# Minibinder mutations against a Deinococcaceae fructoselysine 6-kinase

The target is fructoselysine 6-kinase from Deinococcaceae.

Target sequence: MRRLLGIGDNTADIYVSHGTMYPGGNAVNVAVLSARLGHAASYVGCVGDDAAGNMILQALRLEGVDLSRCRQVAGTTSWSRIEHRERDRFFVGSSAGVQGQWTLTEDDLSFAAEHRIVHTSIYSDLDAELPRLRQAAATLSYDFSSEWTEAHLERVASFVDVAFLSCDLPEAGCLELAADVARRGTPLVVVTRGAAGSLALHGEAVYRHGTEPANVVDTLGAGDALIAGFLNAWAEHADVAAALAAGARYAAQNCSTFGAFGHGVPLEVLRV

Starting binder sequence: SQREEDRGNLEFAQEFAQIIIRYQERLIAEGIDVPEAAARKKRVQELIEKVEKAFEDGDSKAFEAAFDEFMDAMLRN

Predicted structure:
Amino acid sequence: MRRLLGIGDNTADIYVSHGTMYPGGNAVNVAVLSARLGHAASYVGCVGDDAAGNMILQALRLEGVDLSRCRQVAGTTSWSRIEHRERDRFFVGSSAGVQGQWTLTEDDLSFAAEHRIVHTSIYSDLDAELPRLRQAAATLSYDFSSEWTEAHLERVASFVDVAFLSCDLPEAGCLELAADVARRGTPLVVVTRGAAGSLALHGEAVYRHGTEPANVVDTLGAGDALIAGFLNAWAEHADVAAALAAGARYAAQNCSTFGAFGHGVPLEVLRV
Amino acid sequence: SQREEDRGNLEFAQEFAQIIIRYQERLIAEGIDVPEAAARKKRVQELIEKVEKAFEDGDSKAFEAAFDEFMDAMLRN
Repeated sequence: MRRLLGIGDNTADIYVSHGTMYPGGNAVNVAVLSARLGHAASYVGCVGDDAAGNMILQALRLEGVDLSRCRQVAGTTSWSRIEHRERDRFFVGSSAGVQGQWTLTEDDLSFAAEHRIVHTSIYSDLDAELPRLRQAAATLSYDFSSEWTEAHLERVASFVDVAFLSCDLPEAGCLELAADVARRGTPLVVVTRGAAGSLALHGEAVYRHGTEPANVVDTLGAGDALIAGFLNAWAEHADVAAALAAGARYAAQNCSTFGAFGHGVPLEVLRV
Repeated sequence: SQREEDRGNLEFAQEFAQIIIRYQERLIAEGIDVPEAAARKKRVQELIEKVEKAFEDGDSKAFEAAFDEFMDAMLRN
């Protein structure tokens, strides 16, 4: 059985002030970061037939991620404009490109069923497919990020086994959020709090972990590294405290590189 | 505001265009692929000029269209 399928979004993260673009996207990042931990990982989604699409596919191949069901279609790959200042990043614009130009098939669901974990997100435009993904996946993981609304939680939470949310409220507010998501049907809820660390709610049990020491170069992808570290440790031993610790360590480690996992392409060599 | 967003996108596009143009100018100066480099330089200059004009005119719909055309061209294989 394979370990993790990232299904959904991809993007070219464009750091114009650095003259470089990097492969990215929540589904792509979690798949690559799982492969780096030594696990069999796959990616399913859609890229364009442009320089950004080729960069993403090349990076995934070099990282050993299975692409047998990933699509490449005519058009422009999704991109995100990144402003990077003082070792932090700011998303200042984006385009979806061809992301909506593929459909989930029965063969994709059969492929998903070969994985211990299927991971997707609010960015992946797959919410309508969650009932089918839930039935196919042994474990369905979903990243709400910081973009969630009450209506979105209502539509999604009942299909999800593990939810990740980003929240900058005081701890009591983050616990209330986690409890709300659990009441809507998610058995394991992980809330990341930036410099305040992370917490998880599993049944009645609350788990907490601080941040880990880091040599911070770029914070892009740190949340995705937490997700990959958490999910893969959880899959081994079903130990929430250990999974939070593994996620926090991997997030800190990820901060030491530009982009989520490197593989940058200089903008100047693009063939216009 | 919409104007502030358009200004940020304009500045991004201008910086992106300059990265490409400077590289083409370097190729031309070195005698490398000169006809192709000159054509790319001209094409990028034309695309960024459309973005700049749409911004100057204050036409946010025209700006968005020109900016999207610029980005599609920059990322084309």

Every structure and binding outcome here comes from computation rather than experiment.

1. Leu75Asn is computed to be strongly unfavorable. In the starting design, the first parent, Leu75 on helix 3 rests against target Trp79 and forms a backbone hydrogen bond with target Ala51. The candidate cannot be placed reliably on the target, which suggests that a polar amide is a poor substitute for hydrophobic contact here.

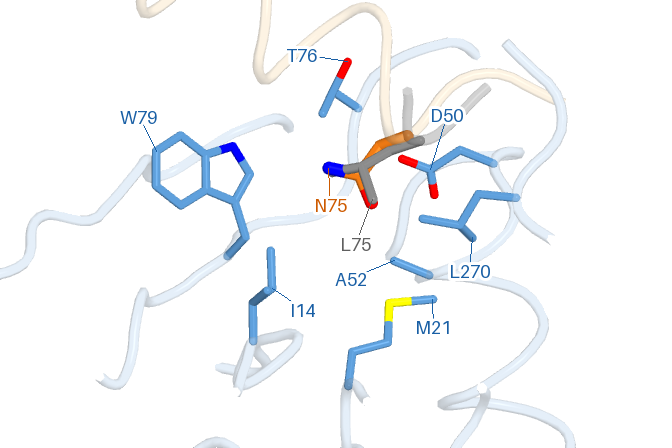
Leu75Asn, with the old side chain in gray, the new one in orange, and target residues including Ile14, Met21 and Trp79 in blue. The close-ups each come from a single predicted structure, whose polar contacts are dashed; the text follows the consensus of the predictions, so the two can differ.

2. Asn9Gln leaves the modelled interaction about the same, and the parent stays. Asn9 on helix 1 hydrogen-bonds to target Arg81, whereas the longer glutamine only grazes it. That bond appears to contribute little.

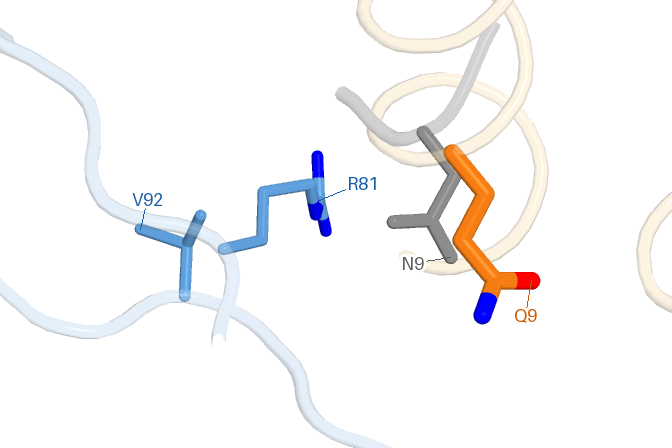
Asn9Gln beside target Arg81 and Val92.

3. With Leu75Trp, the modelled interaction gets weaker. Tryptophan keeps the backbone bond and reaches target Ile14, Met21, Asp50, Ala52 and Leu270, but gives up Trp79. Binder Phe16, Arg43 and Asn77 also lose interactions with target Val16, the Val272 backbone and Asp50, respectively. The indole may be too bulky to fit without disturbing the surrounding interface.

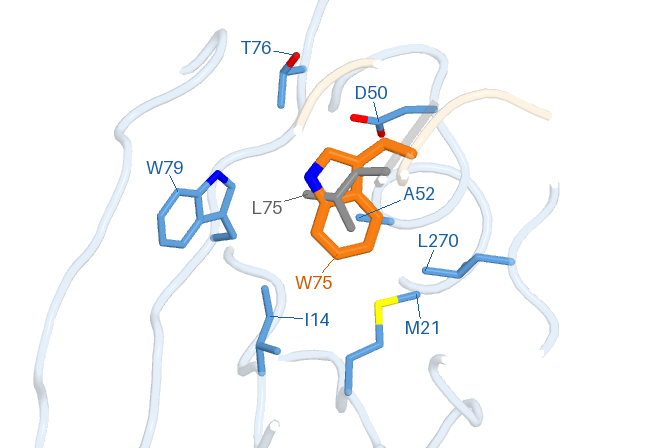
Leu75Trp among target residues including Ile14, Met21, Trp79 and Leu270.

4. Asp72Glu is computed to be favorable, and this candidate becomes the parent. On helix 3, the aspartate's hydrogen bond to target Thr76 gives way to a glancing contact, while binder Arg43 stops leaning on target Val272. Glutamate offers the same charge with more reach, but the contacts do not explain the gain.

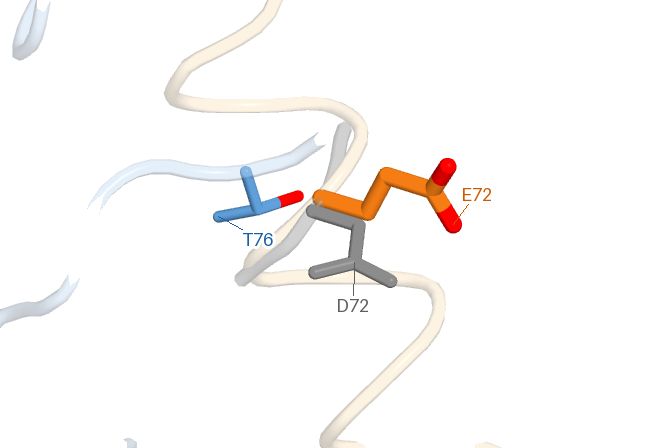
Asp72Glu next to target Thr76.

5. Ile20Ala weakens the modelled interaction. The parent's Ile20, on helix 1, lies against target Val272, while alanine makes no lasting target contact. Binder Arg43 settles against Val272 again, apparently without making up for the missing hydrophobic side chain.

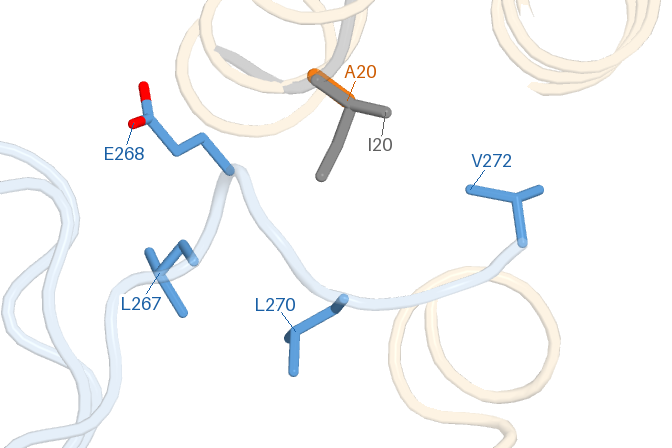
Ile20Ala with target Leu267, Glu268, Leu270 and Val272.

6. Lys61Ala is computed to be neutral and is not kept. Neither residue at this helix 3 position engages the target consistently, so removing the charge probably matters little to the interface.

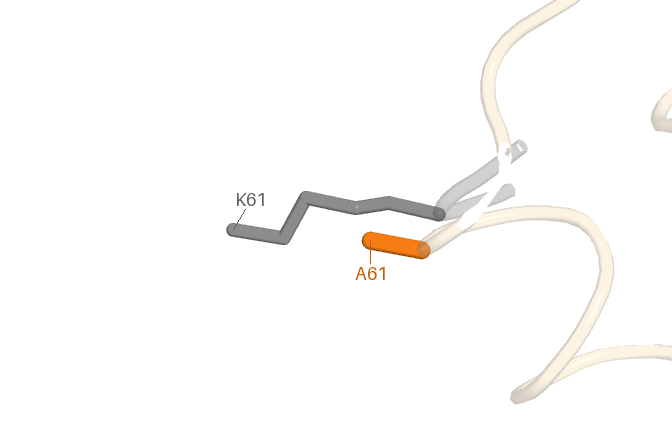
Lys61Ala, with no target residue near enough to draw.

7. Arg43Lys makes little difference to the modelled interaction, so arginine remains. On helix 2, a hydrogen bond to the backbone of target Val272 is exchanged for lysine resting against the same residue. Both side chains are long and positively charged, and either seems adequate.

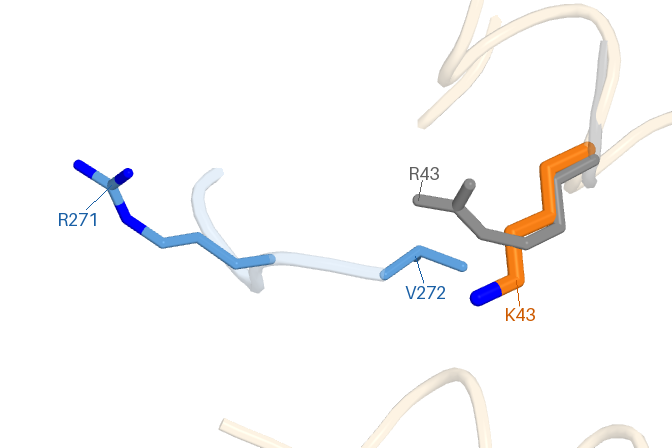
Arg43Lys alongside target Arg271 and Val272.

8. Phe12Tyr is computed to be unfavorable. Phe12 on helix 1 nestles against target Ile14, Val16 and Arg81. Tyrosine keeps the latter two but trades close packing with Ile14 for a hydrogen bond to its backbone. Elsewhere, binder Leu75 picks up Ile14, and binder Asn77 loses its hydrogen bond to target Asn54. Accommodating the hydroxyl may cost more than the new bond returns.

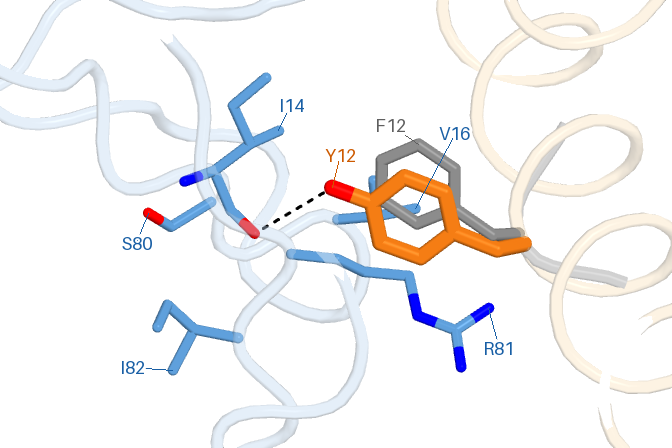
Phe12Tyr near target residues including Ile14, Val16 and Arg81.

9. Leu75Arg makes the modelled interaction much weaker. Where leucine sits against target Trp79, arginine yields no dependable binding arrangement, so its contacts cannot be read. As with asparagine, the likely problem is a polar group, now charged, in largely hydrophobic surroundings.

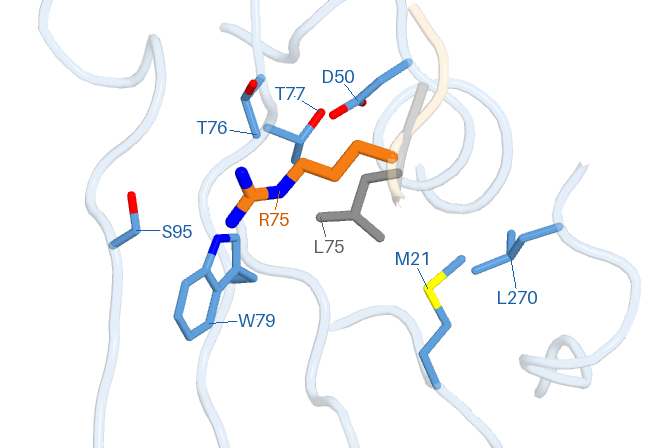
Leu75Arg laid onto the parent's pose, with target residues including Met21, Asp50, Trp79 and Leu270.

10. Leu75Phe makes the modelled interaction much stronger and is carried forward with Asp72Glu. Phenylalanine retains the contact with target Trp79 and the backbone bond to Ala51, and adds target Ile14, Met21, Asp50, Ala52 and Leu270. Binder Arg40 also comes against target Arg271. The phenyl ring seems to fill this mostly nonpolar pocket better than leucine, reaching the same new neighbors as tryptophan without its losses.

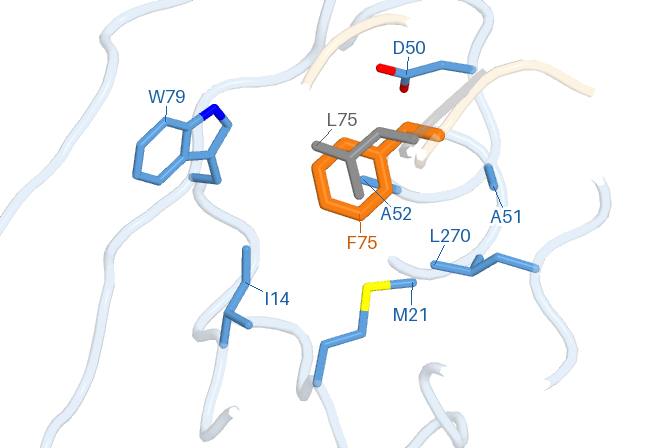
Leu75Phe among target Ile14, Met21, Asp50, Ala51, Ala52, Trp79 and Leu270.

11. Gln24Asn is computed to be favorable and joins the parent. Both amides at this helix 1 position only brush target Glu268. The visible change is a new hydrogen bond from binder Arg43 to the backbone of target Arg271, so the shorter side chain may help indirectly.

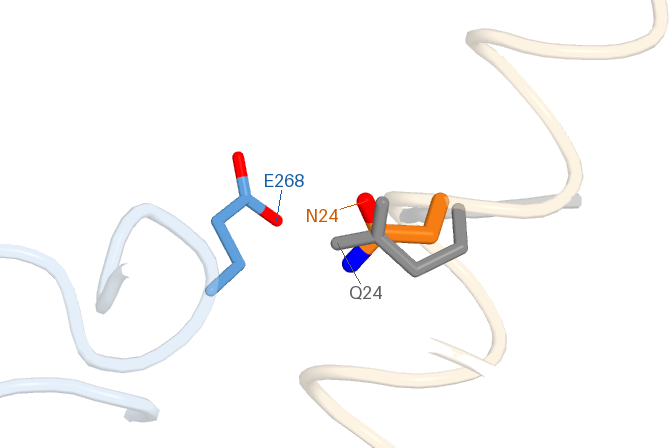
Gln24Asn beside target Glu268.

12. With Met71Val, the modelled interaction gets weaker. Both residues on helix 3 meet target Trp79, so the contacts alone do not explain the result. Flexible methionine may fit the indole more closely, and beta-branched valine is generally less suited to a helix.

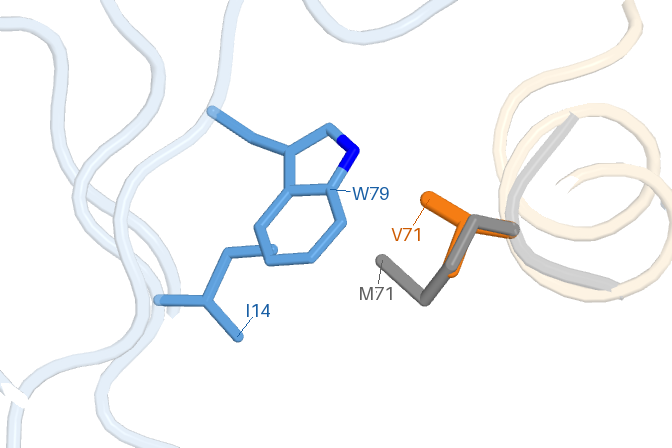
Met71Val with target Ile14 and Trp79.

13. Phe12Val is computed to be highly unfavorable. The parent's ring spans target Ile14, Val16 and Arg81, whereas the valine candidate has no trustworthy placement. Together with the tyrosine result, this suggests that the site prefers a broad, wholly nonpolar side chain.

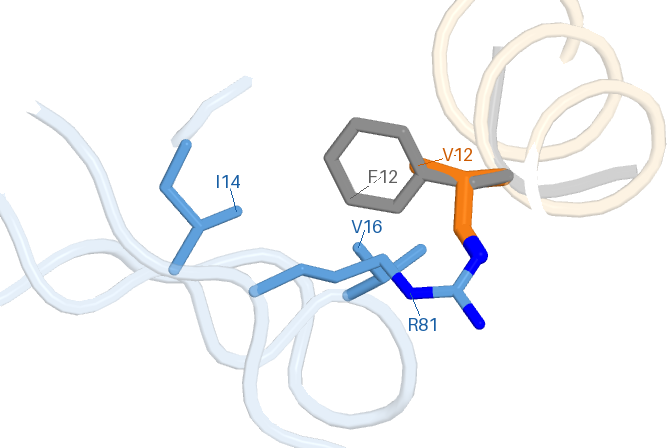
Phe12Val near target Ile14, Val16 and Arg81.

14. Phe16Ile greatly weakens the modelled interaction. From helix 1, Phe16 bridges two stretches of the target, Ile14 and Val16 in one and Leu267 and Leu270 in the other. Isoleucine only skims Val16 and Leu267. Binder Ile19 also loses target Val16, although binder Phe12 gains target Trp79. Hydrophobicity seems insufficient here without the ring's reach.

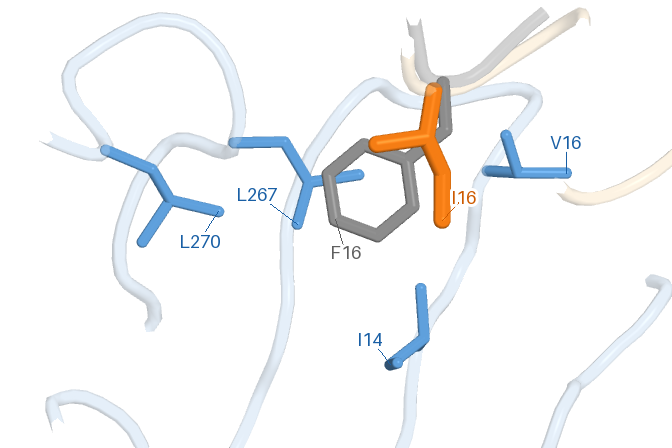
Phe16Ile among target Ile14, Val16, Leu267 and Leu270.

15. Ile19Ala is computed to be very unfavorable. Ile19 on helix 1 fits against target Val16, Leu267 and Glu268, and alanine keeps only Glu268. Binder Phe16 loses target Val16, and binder Arg43 loses its bond to the target Arg271 backbone. A new contact between binder Ile20 and target Glu268 apparently cannot replace the lost hydrophobic coverage.

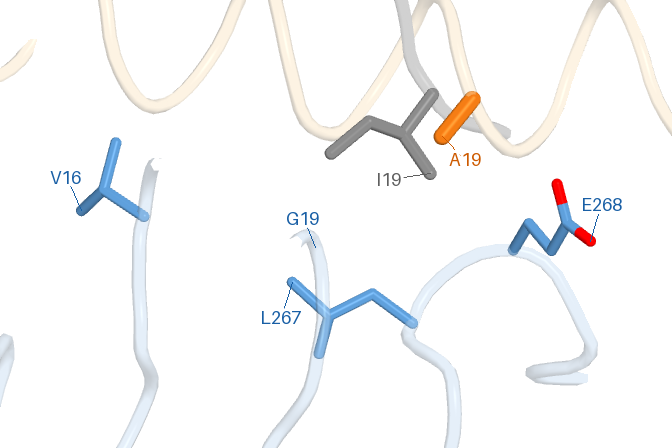
Ile19Ala with target Val16, Gly19, Leu267 and Glu268.

16. Arg76Leu gives a weaker modelled interaction. Arg76, in the binder's terminal loop, makes only marginal contact with target Arg271 and Val272, while leucine settles against Val272. That closer contact does not account for the decline, though a polar residue may simply suit this loop better.

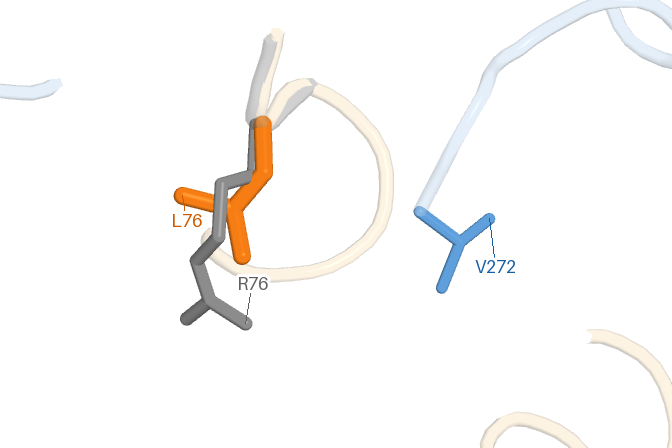
Arg76Leu next to target Val272.

17. Arg26Lys is computed to be neutral and is not adopted. Arg26 on helix 1 forms a salt bridge with target Glu268, while lysine keeps the charge but has no persistent partner on the target. The bridge therefore seems dispensable.

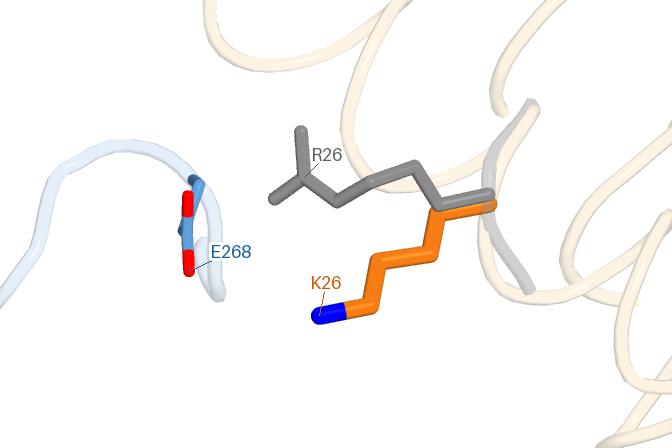
Arg26Lys beside target Glu268.

The best design overall is candidate 11, carrying Gln24Asn/Asp72Glu/Leu75Phe. Its modelled interaction is much stronger than that of the starting design, and its interface is predicted with confidence.

Final binder sequence: SQREEDRGNLEFAQEFAQIIIRYNERLIAEGIDVPEAAARKKRVQELIEKVEKAFEDGDSKAFEAAFDEFMEAMFRN

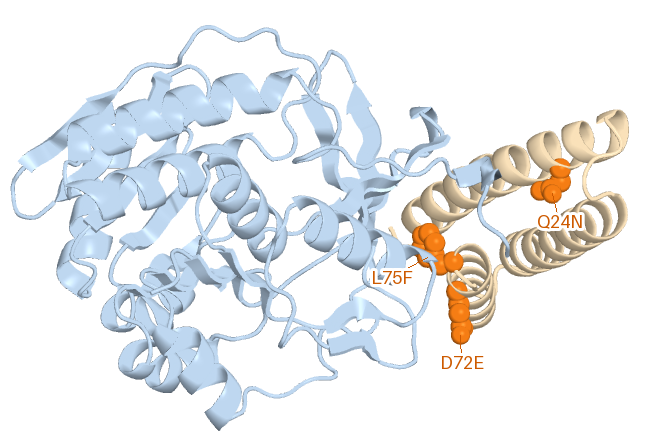
The whole final complex, with the target in pale blue, the binder in pale orange and the Gln24Asn/Asp72Glu/Leu75Phe side chains as orange spheres.

The predictions favor a binder with closely fitted hydrophobic side chains. On helix 1, Phe12, Phe16 and Ile19 cover the target surface around Ile14, Val16, Leu267 and Leu270, and shrinking any of them carries a large computed penalty. On helix 3, Phe75 supplies the largest predicted gain, in the pocket lined by target Ile14, Met21, Trp79 and Leu270. Binder Ile20 and Met71 add support against target Val272 and Trp79, respectively, and both fare better than the smaller replacements tried.

Among the binder's polar positions, the predictions favor Glu72 and Asn24, and arginine over leucine at 76, though the reasons are unclear. They tolerate glutamine at 9, lysine at 26 or 43, and alanine at 61. They argue against asparagine, arginine or the bulkier tryptophan at 75, a hydroxyl on the ring at 12, and trimming the hydrophobic face of helix 1.